# Design review: a minibinder against a Phycisphaerae DUF4258 domain-containing protein

Target sequence: MRGMDAKARRALRTIRGCVRSERYIVLPHFTQQMDRRGLFWPDVLAVLDDPAEVKAQGFDRFSRRKWILTGTAADGLGVEIVCVLDVDERGEVTVFITIY

Starting binder: NYEKIFIKYLRRELKQLIEIFKYFKRILKKDKDKDKEMYKEVEKMLKELEKYLDDFDELAKKIDYKTLKKEYNKVKDKADKKANKIDSEYFLN

Co-folded model of the target and the binder:
């Protein structure tokens, strides 16, 4: 089940590290989608802790690779998190773009 | 009392908005030729938010919470409208 390729494993480790150290940005649409779906930050953390799938899917407008993490919210519903990895003066930063 | 807790929450929310606009400024700078007008708008909004944060504690001491919340909401609504425009244009397809 954990046949994730090396790039996806590194991305997941980076995302987890960013969240643990509070080096992340939650864009407005992500928050709006969480509100619409009745999702809370612990649901995001649950997906990061044990995602069913982590894959690269396309690039954003700034030529950064998009990562999609698929998993299950606390209520058992499926969730897809879309984010990119970036770097600022703090080091690595995760930008959470949207959640389905 | 509860007002002090609410004021602390408003301050945290304002700091989060500032972080979003700092991010927008940085990312739009990377593509500087594409949208100079939007970069200027982000820069203006960021400066406005930073000035408001700098003055926030003094303002909170001078006026009652209902008035503070009303003025805060005006600033937040303005920032949210700009942030949503940028988010829609650059991050949602």
């Amino acid at each position: 089940m954990r046949g994730m390729d090396a790039k996806a494993r590194r991305a997941l480790r980076t995302i987890r590290g960013c969240v643990r150290s509070e080096r992340y940005i939650v864009l407005p649409h992500f928050t709006q989608q969480m509100d619409r779906r009745g999702l809370f930050w612990p649901d995001v953390l649950a997906v990061l802790d044990d995602p069913a799938e982590v894959k690269a899917q396309g690039f954003d407008r700034f030529s950064r690779r998009k990562w999609i993490l698929t998993g299950t919210a606390a209520d058992g519903l499926g969730v897809e998190i879309v984010c990119v990895l970036d770097v600022d003066e703090r080091g690595e930063v995760t930008v959470f773009i949207t959640i389905y | 009392n509860y007002e002090k807790i609410f004021i602390k929450y408003l301050r945290r929310e304002l700091k989060q908005l500032i972080e979003i606009f700092k991010y927008f400024k940085r990312i739009l700078k990377k593509d500087k030729d594409k949208d100079k007008e939007m970069y200027k708008e982000v820069e203006k909004m960021l400066k406005e938010l930073e000035k408001y944060l700098d003055d926030f504690d003094e303002l909170a001491k001078k006026i009652d919470y209902k008035t503070l919340k009303k003025e805060y909401n005006k600033v937040k609504d303005k920032a949210d409208k700009k942030a949503n425009k940028i988010d829609s244009e650059y991050f949602l397809n």

The 93-residue binder met the target mainly through its first and third helices. On helix 1, Y23 and F24 covered a hydrophobic patch formed by target I25, L27 and V95, and Y23 hydrogen-bonded to target R64. Binder R26 and K30 formed salt bridges with target D86. Helix 3 and the tail after it lay against target L27, P28, H29, Q32, R61 and F62.

All structures and effects here were computed rather than measured, by comparing predicted interfaces. Each mutant was built on the current lead, and mutations always refer to the binder.

## The charged end of helix 1

With K30A+K34V, the binder was expected to bind about as tightly as the starting design. A30 gave up the salt bridge to target D86, while V34 removed a positive charge from beside target R61. The two effects may have cancelled, or both may have been small. The starting design remained the current lead.

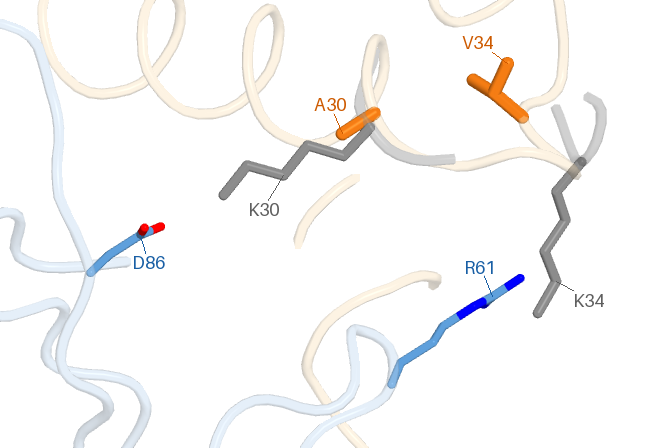
K30A+K34V near target R61 and D86, with old side chains in gray, new ones in orange and target residues in blue. Throughout, dashed lines are the polar contacts of just the one model drawn; the discussion ignores those that don't recur across predictions.

## The tail and the hydrophobic patch

Judged against the current lead, the Y9H+F91Y mutant's predicted hold on the target was far firmer. Binder position 9 made no steady contact before or after. F91 had rested on target L27 and F62, whereas Y91 touched L27 and I97 and hydrogen-bonded to R64. A hydroxyl that added a polar contact without sacrificing the ring was a plausible cause, though it was not tested alone. Both mutations were carried forward.

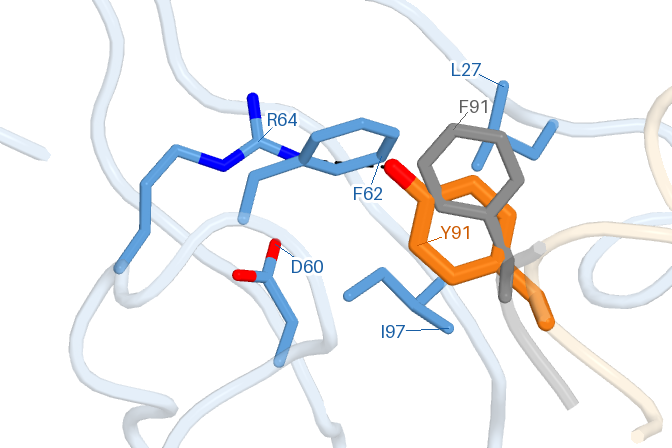
F91Y among target L27, D60, F62, R64 and I97.

R26K+N84D+Y90P+Y91L was expected to weaken binding greatly. Binder position 26 traded salt bridges with target D86 and D88 for a hydrogen bond to the V87 backbone, and positions 84 and 91 lost their hydrogen bonds to target Q32 and R64. The binder shifted, leaving P90 on target I97 and L91 on target H29. Losing two rings and placing proline in a helix may both have contributed. The mutant was dropped.

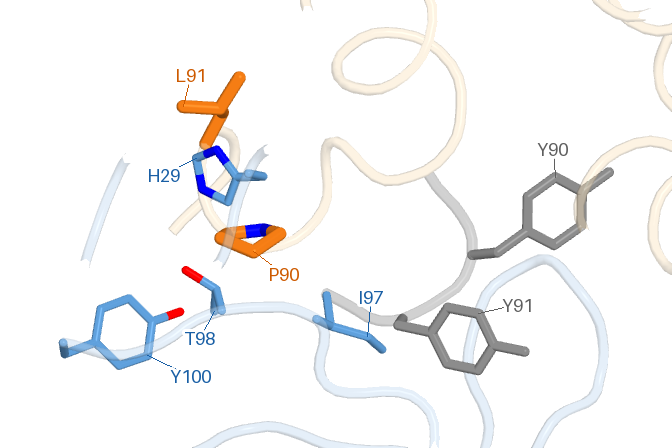
Y90P+Y91L near target H29, I97, T98 and Y100, with the old binder superimposed on the new pose.

## Along helix 1

Upon Q16F+I20A, the complex was predicted to form more readily. Q16 had made no steady contact, but F16 lay against target Y24, V26 and W41, a nonpolar surface suited to a phenyl ring. I20 had grazed target I25 and V26, while A20 sat on P28. Binder H9, R12 and E13 also reached target F40, W41 and T31, respectively, suggesting that more of the helix had settled onto the target. This became the current lead.

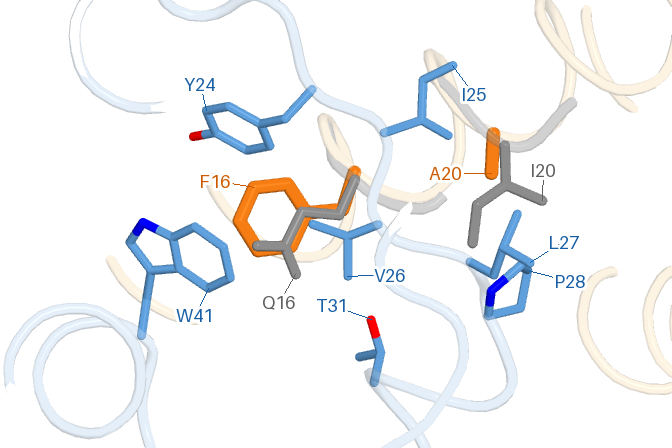
Q16F+I20A beside target Y24 through P28, T31 and W41, with the old binder superimposed on the new pose.

The binder was next altered by L17F+I27V. Its modelled grip stayed about as it was. F17 rested on target P28 as leucine had, and V27 touched target F62 where isoleucine had no steady partner. Neither mutation was kept.

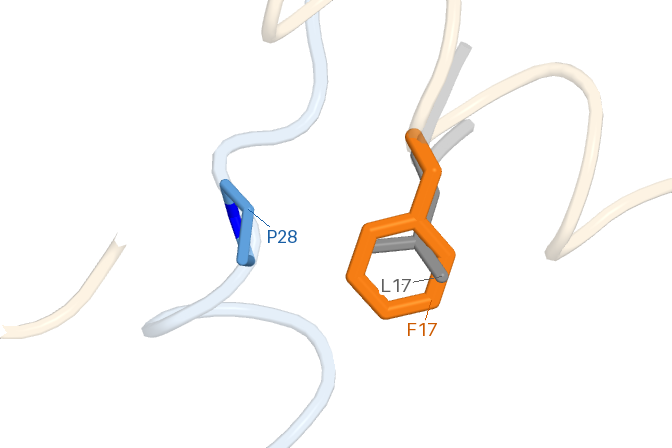
L17F beside target P28.

Relative to the current lead, Y23E+K34W did not appreciably alter the predicted association. E23 lost the tyrosine's contacts with target L27 and V95 and sat near the like-charged D86, but it still touched I25 and replaced the hydrogen bond to R64 with a salt bridge. That pairing may have offset the missing ring. Binder position 34 stayed off the interface, and the lead was unchanged.

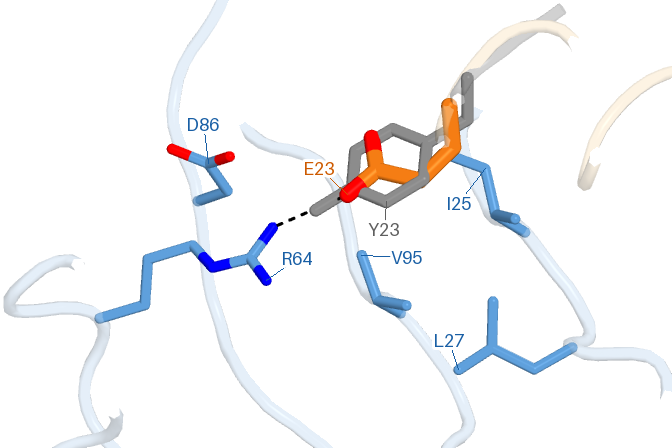
Y23E among target I25, L27, R64, D86 and V95.

With R12I+F16I, the binder was expected to bind less tightly. I12 lost the arginine's contact with target W41, and I16 only brushed V26 where phenylalanine had spanned target Y24, V26 and W41. The shorter, branched side chain probably could not cover that surface. The mutant was set aside.

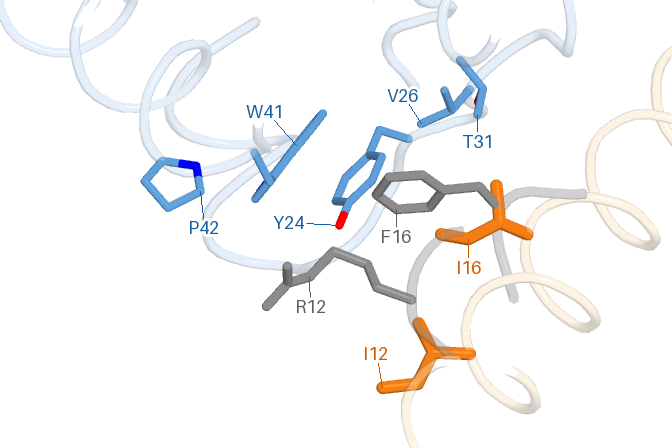
R12I+F16I facing target Y24, V26, T31, W41 and P42.

Judged against the current lead, the E13H+F16L+F24M+R26I mutant's computed hold was far looser. H13 left target T31, L16 kept none of the ring's contacts, M24 retained target P28 but not L27, and I26 lost a marginal contact with target D88. No single mutation could be blamed, although an aliphatic residue at position 16 again accompanied a loss. None was retained.

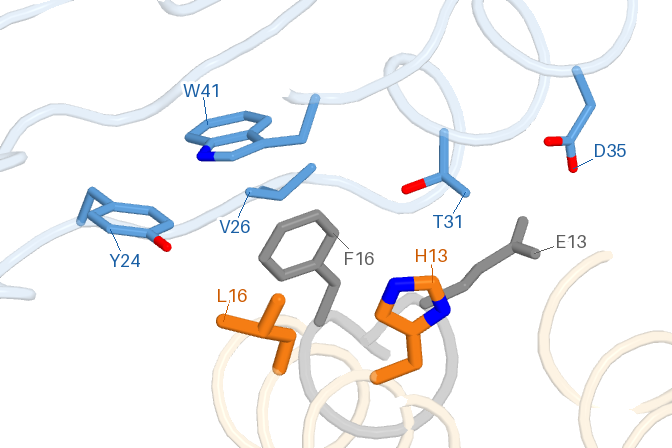
E13H+F16L near target Y24, V26, T31, D35 and W41.

## The flanks at target W41 and R61

F21H+Y90N was expected to leave binding essentially as it was. H21 lost a faint contact with target P28. N90 exchanged the tyrosine's packing against target R61 and F62 for a hydrogen bond to R61, suggesting that a ring was optional there. The current lead stood.

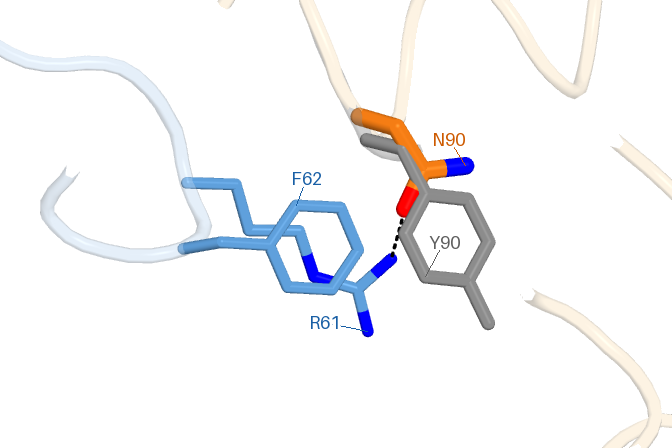
Y90N beside target R61 and F62.

Upon R12A+F21M, the complex was predicted to form less readily. A12 no longer reached target W41, and M21 lost the light touch on target P28. Arginine can lie favorably across a tryptophan ring, but this pair did not establish which mutation caused the decline. Both were discarded.

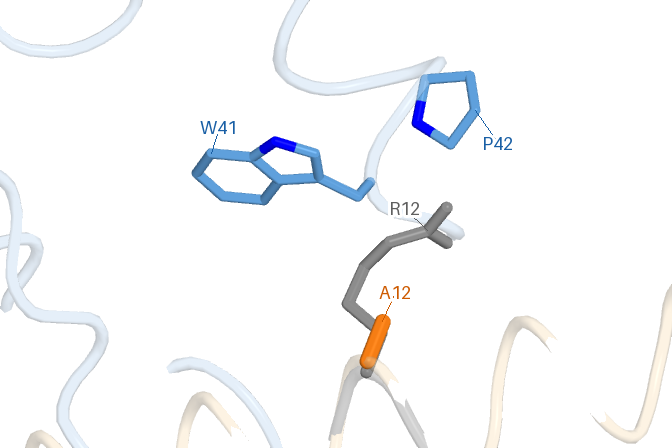
R12A beside target W41 and P42.

The binder was then altered by F6M+E89R. Its predicted grip was thereby tightened. M6 lay on target F40 as phenylalanine had. R89 only skimmed target R61, losing a backbone hydrogen bond, and binder Y90 also lost contact with R61. These contacts did not explain the gain. Both mutations entered the current lead.

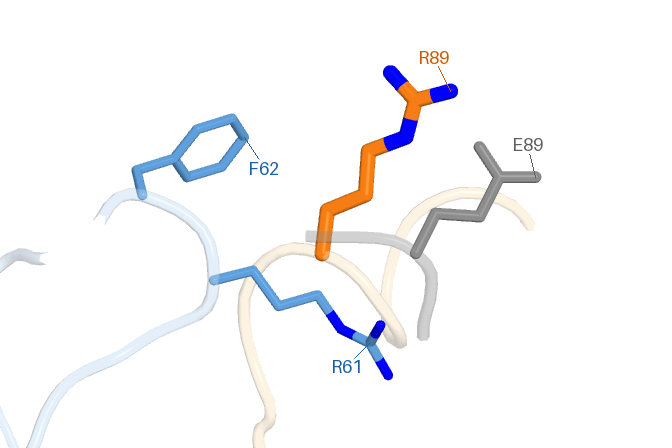
E89R near target R61 and F62.

Relative to that lead, R89E+Y90R left the modelled association about the same. E89 regained its backbone hydrogen bond to target R61, and binder R90 added another while maintaining the contact with target F62. Backbone bonds need no particular side chain, which may account for some of this tolerance. The lead kept R89 and Y90.

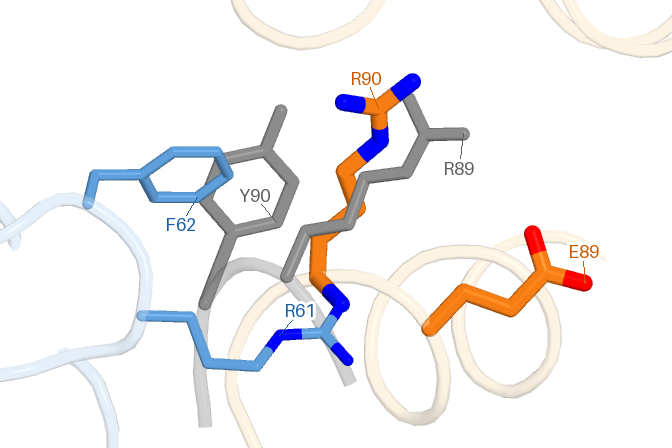
R89E+Y90R near target R61 and F62, with the old binder superimposed on the new pose.

With R12I+L92E, the binder was expected to bind about as tightly. I12 again lost target W41, and E92 lost the leucine's backbone hydrogen bond to target K66. Binder R12 therefore appeared dispensable in this background, which cautioned against attributing the earlier losses to it alone. The mutant was not adopted.

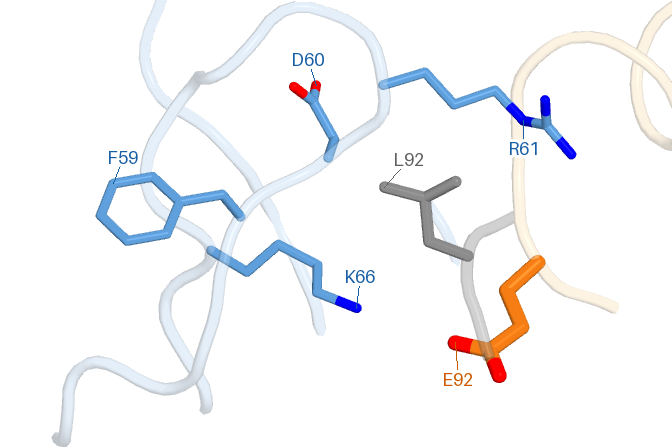
L92E near target F59, D60, R61 and K66.

## Around target R64

Judged against the current lead, the Y23W+L92W mutant's predicted hold was looser. W23 still covered target I25, L27 and V95 but lacked the hydrogen bond to R64, although binder Y91 picked one up. W92 traded the backbone bond to target K66 for contact with H29. Hydrophobic coverage alone may have been insufficient at position 23. Neither mutation was kept.

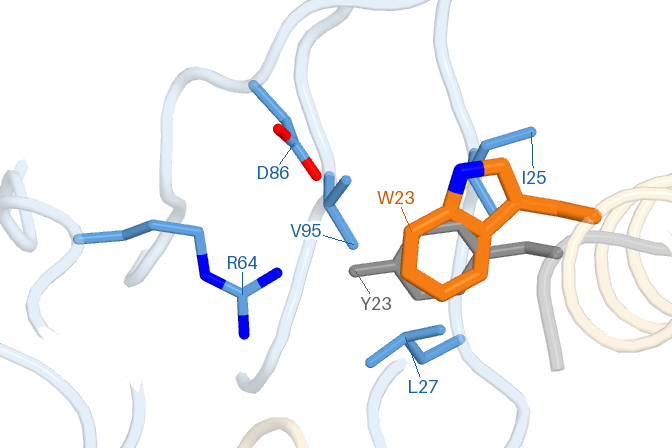
Y23W among target I25, L27, R64, D86 and V95.

R12H+Y23H was expected to weaken binding. H12 preserved the contact with target W41, whereas H23 touched only target I25, losing L27, V95 and the bond to R64. Of the replacements for binder Y23, only glutamate had kept a link to R64, and only its mutant had held level. That suggested the link mattered, though each mutant carried a second change. The lead stayed as it was.

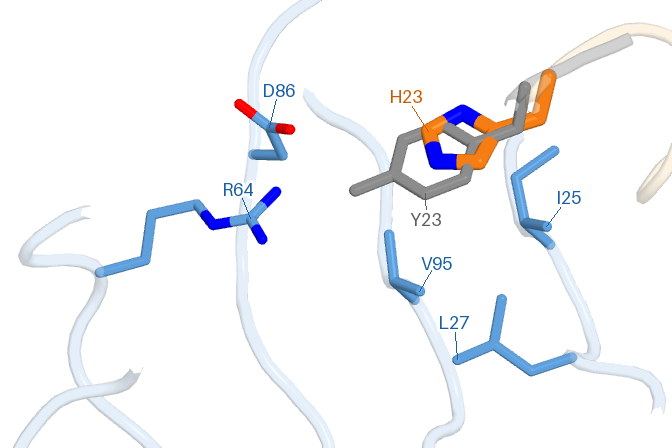
Y23H among target I25, L27, R64, D86 and V95.

## Helix 3 and target Q32

Upon K34V+D54K+D80W+N93H, the complex was predicted to form more readily. Binder positions 34 and 54 had no steady target contact in either form. D80 had hydrogen-bonded to target Q32, while W80 spread across T31, Q32 and D35. H93 reached target H29, where asparagine had made no lasting contact. The broad indole, the removal of an acid near target D35 and the new tail contact could each have helped. All four mutations were carried forward.

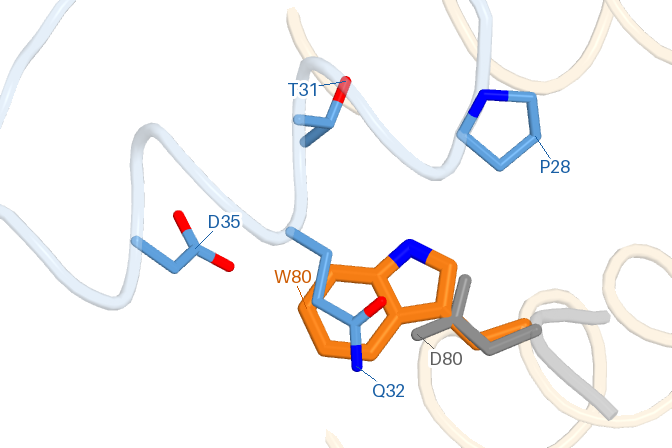
D80W beside target P28, T31, Q32 and D35.

The binder was altered by I18V+N84D. Its computed grip was thereby loosened. Position 18 stayed away from the target, and D84 merely grazed target Q32, where N84 had by then no steady contact. The binder's tail also rearranged, with Y91 moving from target R61 to L27 and L92 leaving L27. The contacts offered no clear cause, and the mutant was rejected.

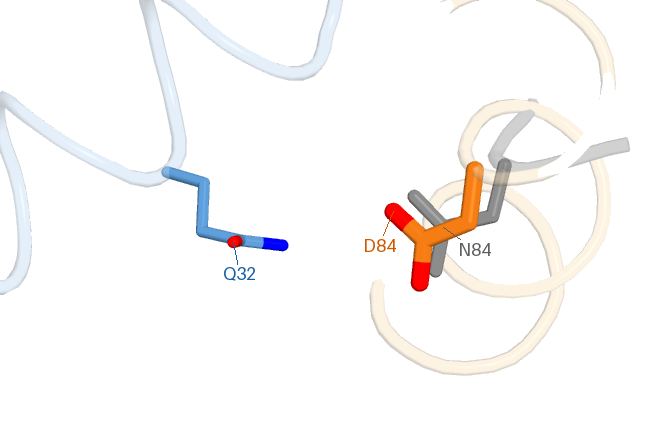
N84D beside target Q32.

## The whole interface

The best design carried F6M+Y9H+Q16F+I20A+K34V+D54K+D80W+E89R+F91Y+N93H. It was predicted to bind far better than the starting binder, with a confidently modelled interface.

Final binder: NYEKIMIKHLRRELKFLIEAFKYFKRILKKDKDVDKEMYKEVEKMLKELEKYLKDFDELAKKIDYKTLKKEYNKVKDKAWKKANKIDSRYYLH

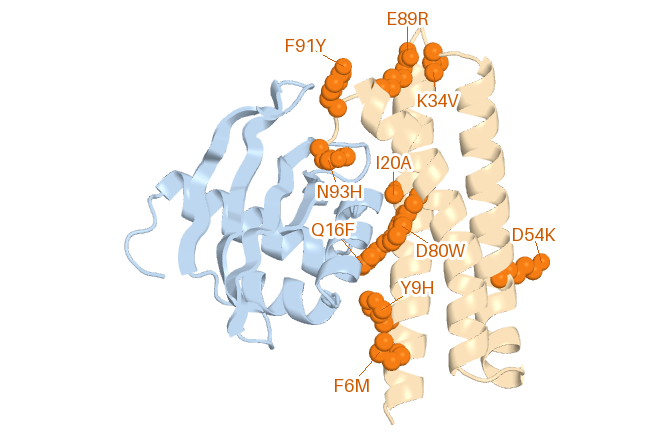
The final complex, with the target in pale blue, the binder in pale orange and side chains that differ from the start as orange spheres.

The predictions favored a long, mostly nonpolar face on binder helix 1. It had an aromatic ring at position 16 against target Y24, V26 and W41, a small residue at 20 against target P28, and F24 over target L27 and P28. Position 23 appeared to need a side chain able to engage target R64, which tyrosine did while also covering I25 and L27.

On helix 3 and the tail, the favored designs had tryptophan at 80 across target T31, Q32 and D35, tyrosine at 91, whose partners varied between models, and histidine at 93 beside target H29. Each arrived with other mutations, so their individual shares remained uncertain. Binder positions 17, 27, 34 and 90 accepted some substitutions with little predicted effect.

The predictions argued against aliphatic residues at binder position 16, tryptophan or histidine at 23, and replacing the rings at 90 and 91 with proline and leucine. Aspartate at 84 also warranted caution, since both mutants carrying it were expected to bind more weakly.